# Reading a nanobody's interface with a Cellulomonas STAS domain

The surface this nanobody covers on its target, a STAS domain-containing protein from Cellulomonas, consists of a strand, a neighbouring helix and the loops around them. It mixes hydrophobic side chains with charged groups, histidines and accessible backbone.

Target sequence: MTSLSAGDGAGLIRADHAAPHRLVMSGEVDLAVVSTLRRELGVDDDPVRLAQALDGVDEVDMTEVTFADSSALGVIGALVLARQRAGVAPLRVVGAGMPVRSVLEISGMAAFLDLR

Starting nanobody: EVQLVESGGGLVQPGGSLRLSCAASGRTGFLVKRGWFRQAPGQEREFVALISKRGDSTDYSDSAKGRFTISRDNAKNTVYLQMNSLKPEDTGVYFCAATAIGDEEPDYWGQGTQVTVSS

Predicted starting complex, target first:
């Protein structure tokens, strides 16, 4: 196995150009990827500020995600909390594979999501 | 859905000033960078200035540093380029640009506004 960092399975978080309310995750979404997102948005580690910067997101497409850790779940959790506080429809999560789906269910987060 | 509309271009003498504006509309929440590019006749479009979503990070081309200032007014969803000490070399069409989360290159462009610096 390679000695290269987790970044070799390079993860990405991006807006869907056709549907900017949709956030697309792909690859290995870990702390490095989430830190890049926070830097792009100009926010610190505060989940409230992260959710405010992502105002308008109502869907996360995880179809191409191969790995997601607690950092990635933190992004989902920040959006869940913000939507709960605003009293709007649950965040949609699309295309989560069995490993990611299982973690969302075990963590209890699935109860606050529209899993598709 | 995202629309960018530039204004403020015109004819100005060398040494003069212009302020360009770029109003954004539509679903702009995922735009993480806003900026300006320009294109002179017979040349490729070149970077001028960039500002982050929160306004706390700016970047300028070498030709813009010290003369141009990019800023934004979040209440109006508008980005500005203050251009001072204008030179004939600054002549061109100035395009407003916006970059979405996760992209390094602009995803959205305005139609452009003409700036002509002529003695």

Residues are numbered sequentially along each chain, not by an antibody scheme, and belong to the binder unless marked as the target's. Every structure and binding outcome here is computed, and none comes from an experiment. Each variant is built on the incumbent, the best design so far, and compared with it.

## The target's loops, strand and helix

Introduced into the starting design, Arg27Gln + Phe30Ser + Arg54Tyr produces a predicted loss in binding. In CDR1, Arg27 hydrogen-bonds to target His21 and Phe30 rests on target Ala15 and Pro20, while Arg54 in CDR2 bonds to the backbone of target Gly42. The variant cannot be placed reliably, and no single change can be blamed.

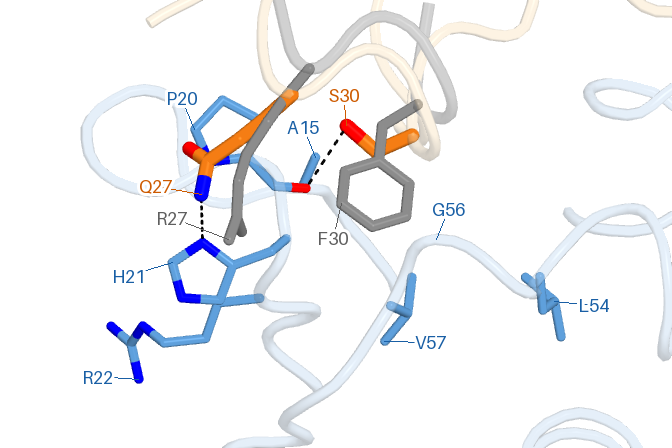
Phe30Ser and Arg27Gln near target Ala15, Pro20 and His21, with old side chains gray, new ones orange and target residues blue. Here and below, any dashes link polar atoms that lie close in one sampled model; the text counts only contacts that most of the models share.

The binder with Ile101Leu, in CDR3, is a stronger predicted hit than the incumbent. Both residues pair backbone to backbone with target Ala15 and touch target Arg14 and Leu37, but leucine exchanges target Leu41 for Ile13 and Glu40. Branching farther from the backbone may suit the space between strand and helix. Leu101 is carried forward.

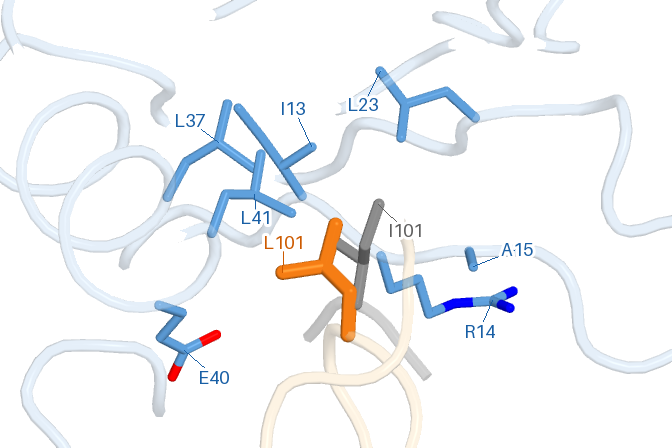
Ile101Leu among target Ile13, Arg14, Ala15, Leu37, Glu40 and Leu41.

Predicted affinity following Val32Leu turns out much lower. Val32, in CDR1, lies against target Glu40 on the helix, and with leucine no dependable complex emerges. The longer side chain may not have room.

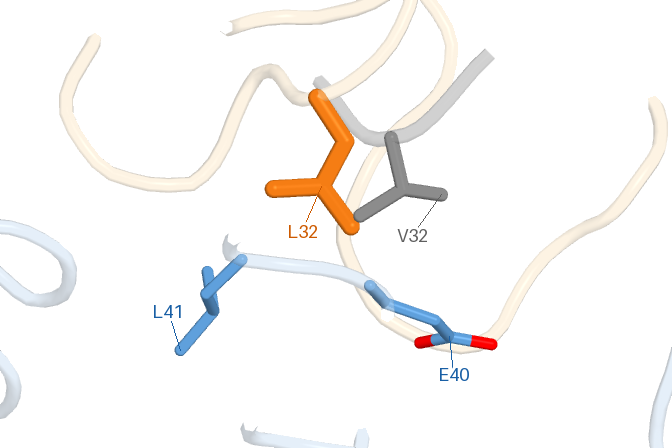
Val32Leu beside target Glu40 and Leu41.

## CDR3 around target His17 and the strand

In the incumbent, Asp107Tyr produces a predicted gain in binding. Either side chain touches target His17, but tyrosine offers a broad ring to the histidine, and neighbouring Tyr108 now hydrogen-bonds to it. Both effects could contribute, and Tyr107 is kept.

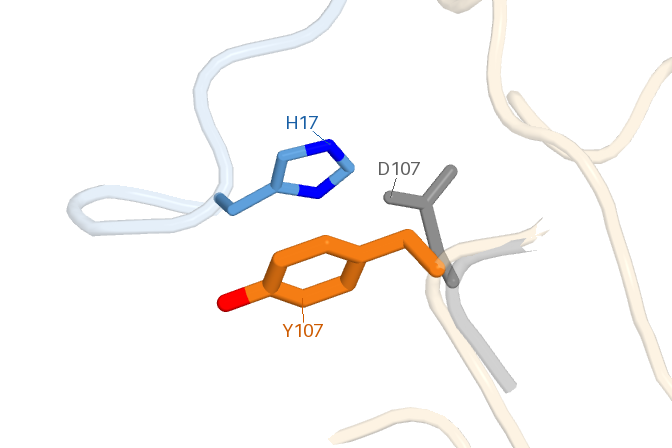
Asp107Tyr beside target His17.

With Gly102Asp, the binder is a far weaker predicted hit. Gly102 only grazes target Leu12, Ile13, Arg14 and Glu40, and the aspartate variant has no trustworthy placement. Light contact can mean that a residue fits precisely because it lacks a side chain.

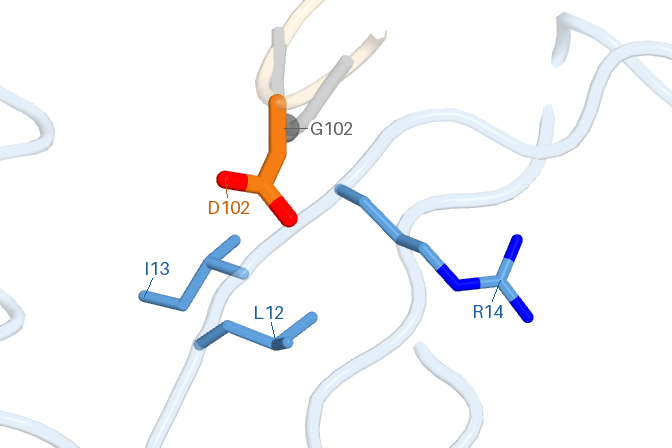
Gly102Asp near target Leu12, Ile13 and Arg14.

Modelled affinity after Tyr108Gly comes out much lower. Tyr108 both leans on target His17 and hydrogen-bonds to it, and with glycine the binding arrangement becomes uncertain. Besides removing those contacts, glycine may loosen the base of CDR3.

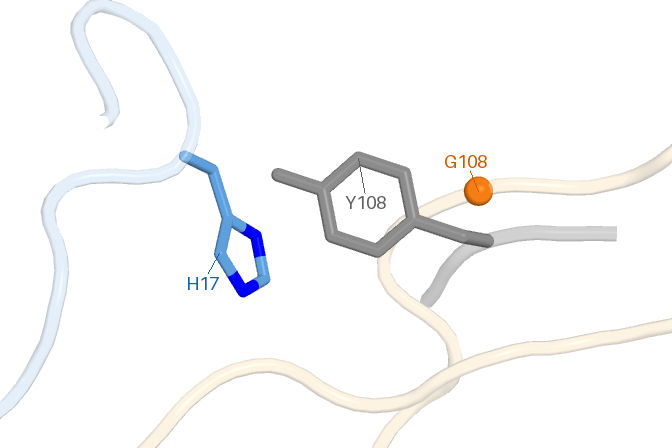
Tyr108Gly beside target His17.

## Across the three binding loops

Introducing Arg54Lys + Leu101Phe + Tyr107Asp produces a large predicted loss. The changes disturb Arg54's salt bridge with target Asp44, Leu101's seat between strand and helix, and Tyr107's contact with target His17. No reliable complex results. The last change undoes an earlier gain, but the share of each is unknown.

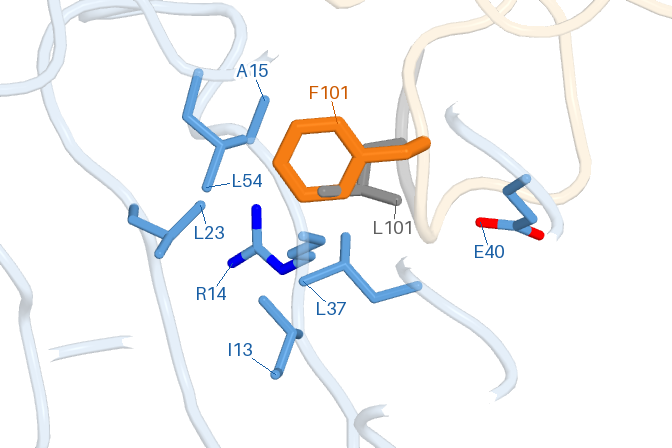
Leu101Phe among target Ile13, Arg14, Ala15, Leu23 and Leu37.

The binder with Arg27Thr + Asp103Thr is a weaker predicted hit. Arg27 bonds to the backbone of target Pro20, whereas the shorter threonine merely brushes target Asp55 and Gly56. Thr103 touches target His17 without aspartate's hydrogen bond, and Tyr108 loses that histidine too. New contacts from Phe30, Leu101 and Gly102 apparently do not compensate.

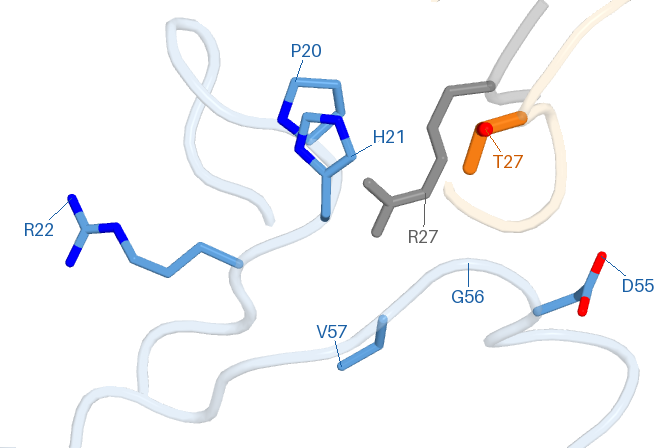
Arg27Thr near target Pro20, Asp55 and Gly56.

## CDR3 from its tip to its base

Computed affinity following Gly102Glu is much lower. Glycine's light contact with the target's strand and Glu40 gives way to an unresolved placement. As with aspartate, added bulk and negative charge are both plausible causes.

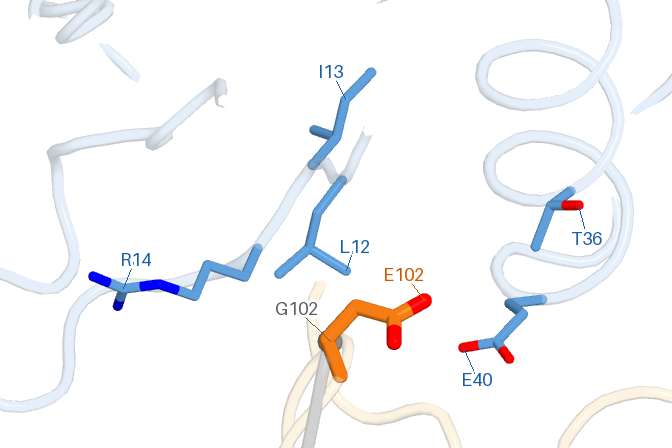
Gly102Glu near target Leu12, Ile13, Arg14 and Glu40.

Placed in the incumbent, Tyr108Ser produces a predicted loss in binding. Serine has a hydroxyl but lacks tyrosine's reach, and holds no lasting contact with target His17. Together with the glycine result, this suggests that the large side chain matters in this design.

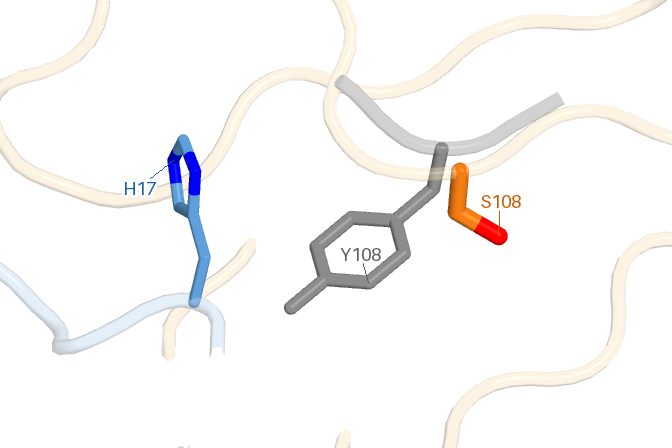
Tyr108Ser beside target His17.

Carrying Gly102Asn, the binder is a far weaker predicted hit. Asparagine makes more contact than glycine, touching target Leu12 and Arg14 and bonding to the backbone of target Ile13, but Tyr108 comes away from target His17. Since asparagine is neutral, charge alone cannot explain this position. The loop probably needs glycine's small size or backbone freedom.

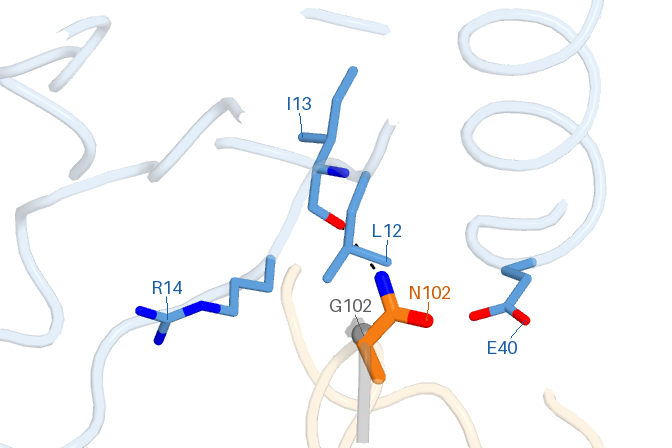
Gly102Asn near target Leu12, Ile13, Arg14 and Glu40.

## Between strand and helix, and the loops alongside

Predicted affinity following Leu101His turns out higher. Histidine gives up leucine's backbone pairing with target Ala15, but hydrogen-bonds to target Glu40 and the backbone of target Ile13 while touching target Thr36 and Leu37. The site evidently accepts a polar ring that finds partners. His101 joins the incumbent.

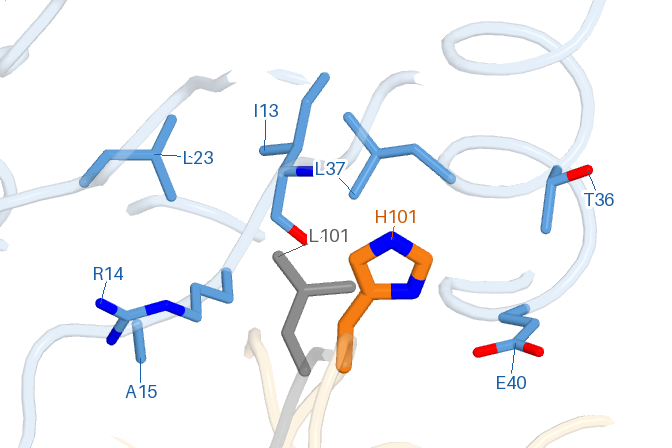
Leu101His among target Ile13, Thr36, Leu37 and Glu40.

Together, Gly29Asn + Phe30Leu + His101Leu produce a predicted gain in binding. Where Gly29 made only glancing contact, asparagine bonds to the backbone of target Ala53 and Asp55. Leu30 keeps target Ala15 and adds target Leu54, though it loses phenylalanine's backbone bond to target Ala53. Leu101 restores the pairing with target Ala15, while Tyr108 leaves target His17. Because histidine has just outperformed leucine at 101, the CDR1 pair is the likelier source of the gain, although nothing isolates it. All three changes are kept.

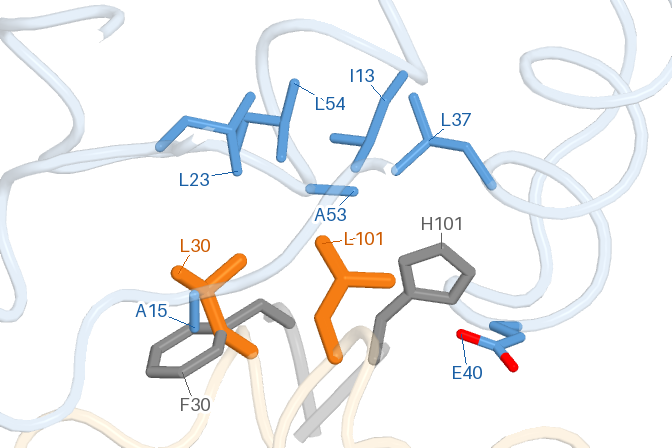
His101Leu and Phe30Leu near target Ile13, Ala15, Leu37, Ala53 and Leu54.

The binder with Glu104Arg is a predicted hit comparable to the incumbent. Neither side chain holds on to the target, which may be why reversing the charge matters so little. Glu104 stays.

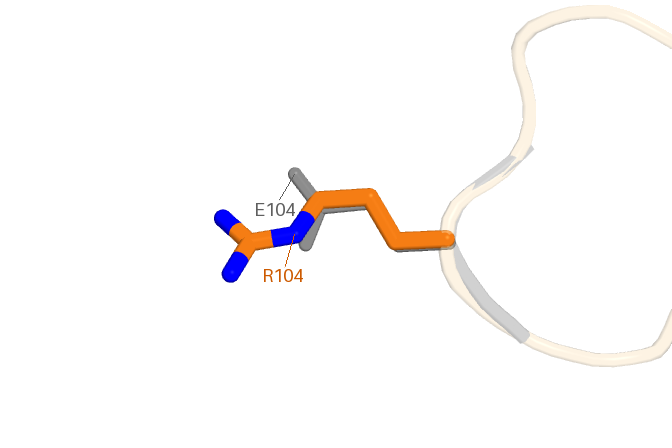
Glu104Arg, with no target residue close enough to be drawn.

Expected affinity after Asp103Asn is essentially unchanged. Aspartate's hydrogen bond to target His17 is replaced by one to the backbone of target Ala15, with contact to target Arg14 and His17. This looks like an even trade, and Asp103 remains.

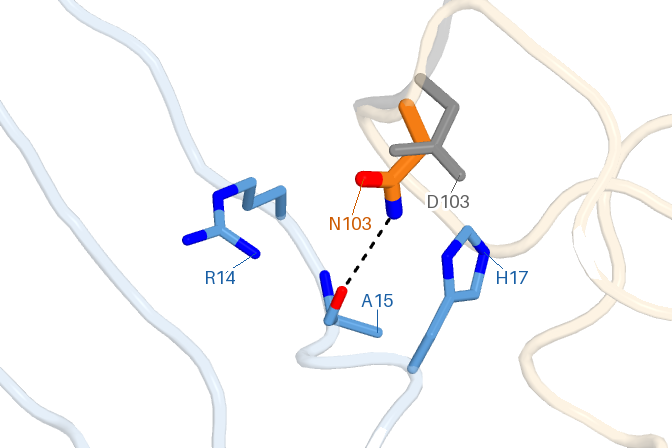
Asp103Asn near target Arg14, Ala15 and His17.

Introduced into the incumbent, Leu101Ile produces a predicted loss. Isoleucine keeps the backbone pairing with target Ala15 but touches target Leu41 instead of Glu40. The contacts differ too little to explain much, yet leucine is now preferred in two backgrounds, which points to shape.

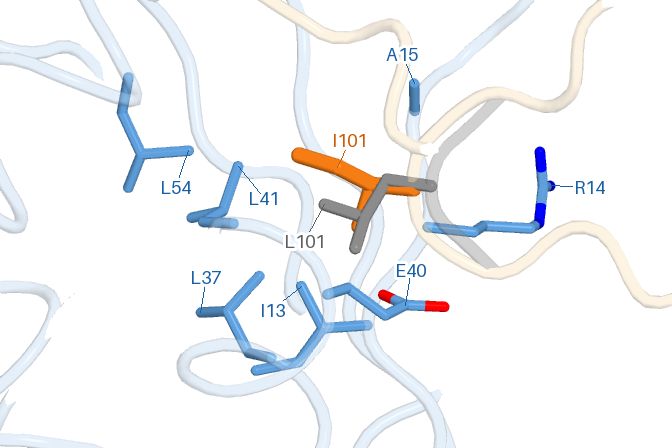
Leu101Ile among target Arg14, Ala15, Leu37, Glu40 and Leu41.

With Gly102Asp in this newer background, the binder is again a far weaker predicted hit. Unlike glycine, aspartate presses on target Arg14 and brings a negative charge close to target Glu40. Although its backbone bonds to that glutamate, Leu101 loses its pairing with target Ala15, suggesting that the tip of the loop is displaced.

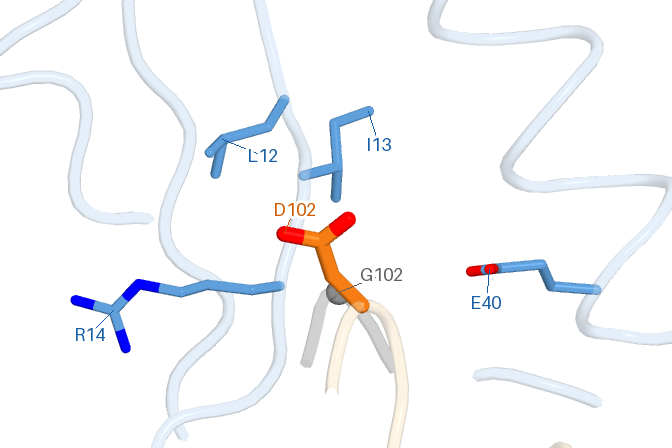
Gly102Asp near target Arg14 and Glu40.

Predicted affinity following Val32Thr + Ala100Leu turns out higher. Threonine, about the size of valine, stays against target Glu40. Leu100 settles onto target Ala15 and His17, which alanine scarcely reaches. Leu101 also gains target Leu41, and the Gly102 backbone bonds to target Glu40. Better filling at 100 is a plausible cause, but the changes are not tested apart, and both are kept.

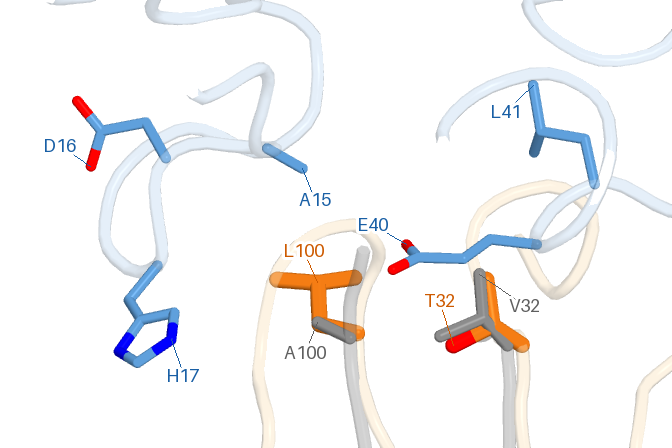
Ala100Leu and Val32Thr near target Ala15, His17, Glu40 and Leu41.

## The interface as a whole

This last variant is the best overall, with a confidently modelled interface and far better predicted binding than the start. It carries Gly29Asn + Phe30Leu + Val32Thr + Ala100Leu + Ile101Leu + Asp107Tyr.

Final nanobody: EVQLVESGGGLVQPGGSLRLSCAASGRTNLLTKRGWFRQAPGQEREFVALISKRGDSTDYSDSAKGRFTISRDNAKNTVYLQMNSLKPEDTGVYFCAATLLGDEEPYYWGQGTQVTVSS

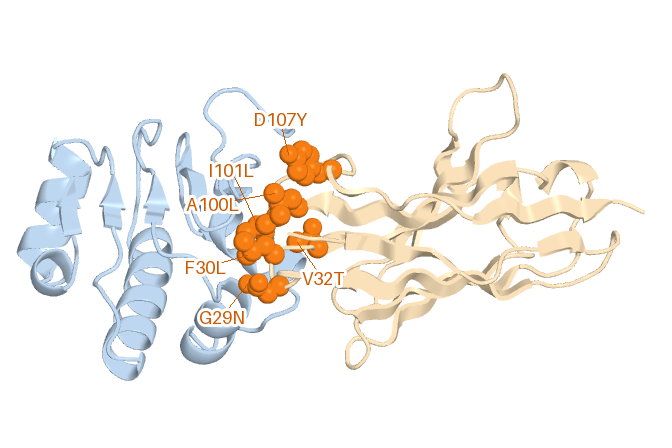
The final complex, with the target pale blue, the binder pale orange and side chains that differ from the start as orange spheres.

The predictions favor a CDR3 that fits between the target's strand and helix. At 101 they prefer leucine to isoleucine, with its backbone paired to target Ala15 and its side chain against target Leu37, Glu40 and Leu41. Histidine also does well there. Around target His17, they favor Tyr107, a hydrogen-bonding aspartate or asparagine at 103 and, with less certain credit, Leu100. Position 104 tolerates either charge.

In CDR1, the favored arrangement has Arg27 and Asn29 bonding to the target's backbone between Ala53 and Gly56, hydrophobic Leu30 against target Pro20 and Leu54, and a compact valine or threonine at 32. In CDR2, Lys53 and Arg54 rest against target Leu41 and Gly42. Most of these choices are tested only in combination, and Lys53 is never varied.

The predictions disfavor lengthening position 32 to leucine and shrinking Tyr108, although that tyrosine's direct contact is absent from the final complex. Most consistently, they favor leaving glycine at 102, where every replacement tried brings a large predicted loss, even when it adds contacts.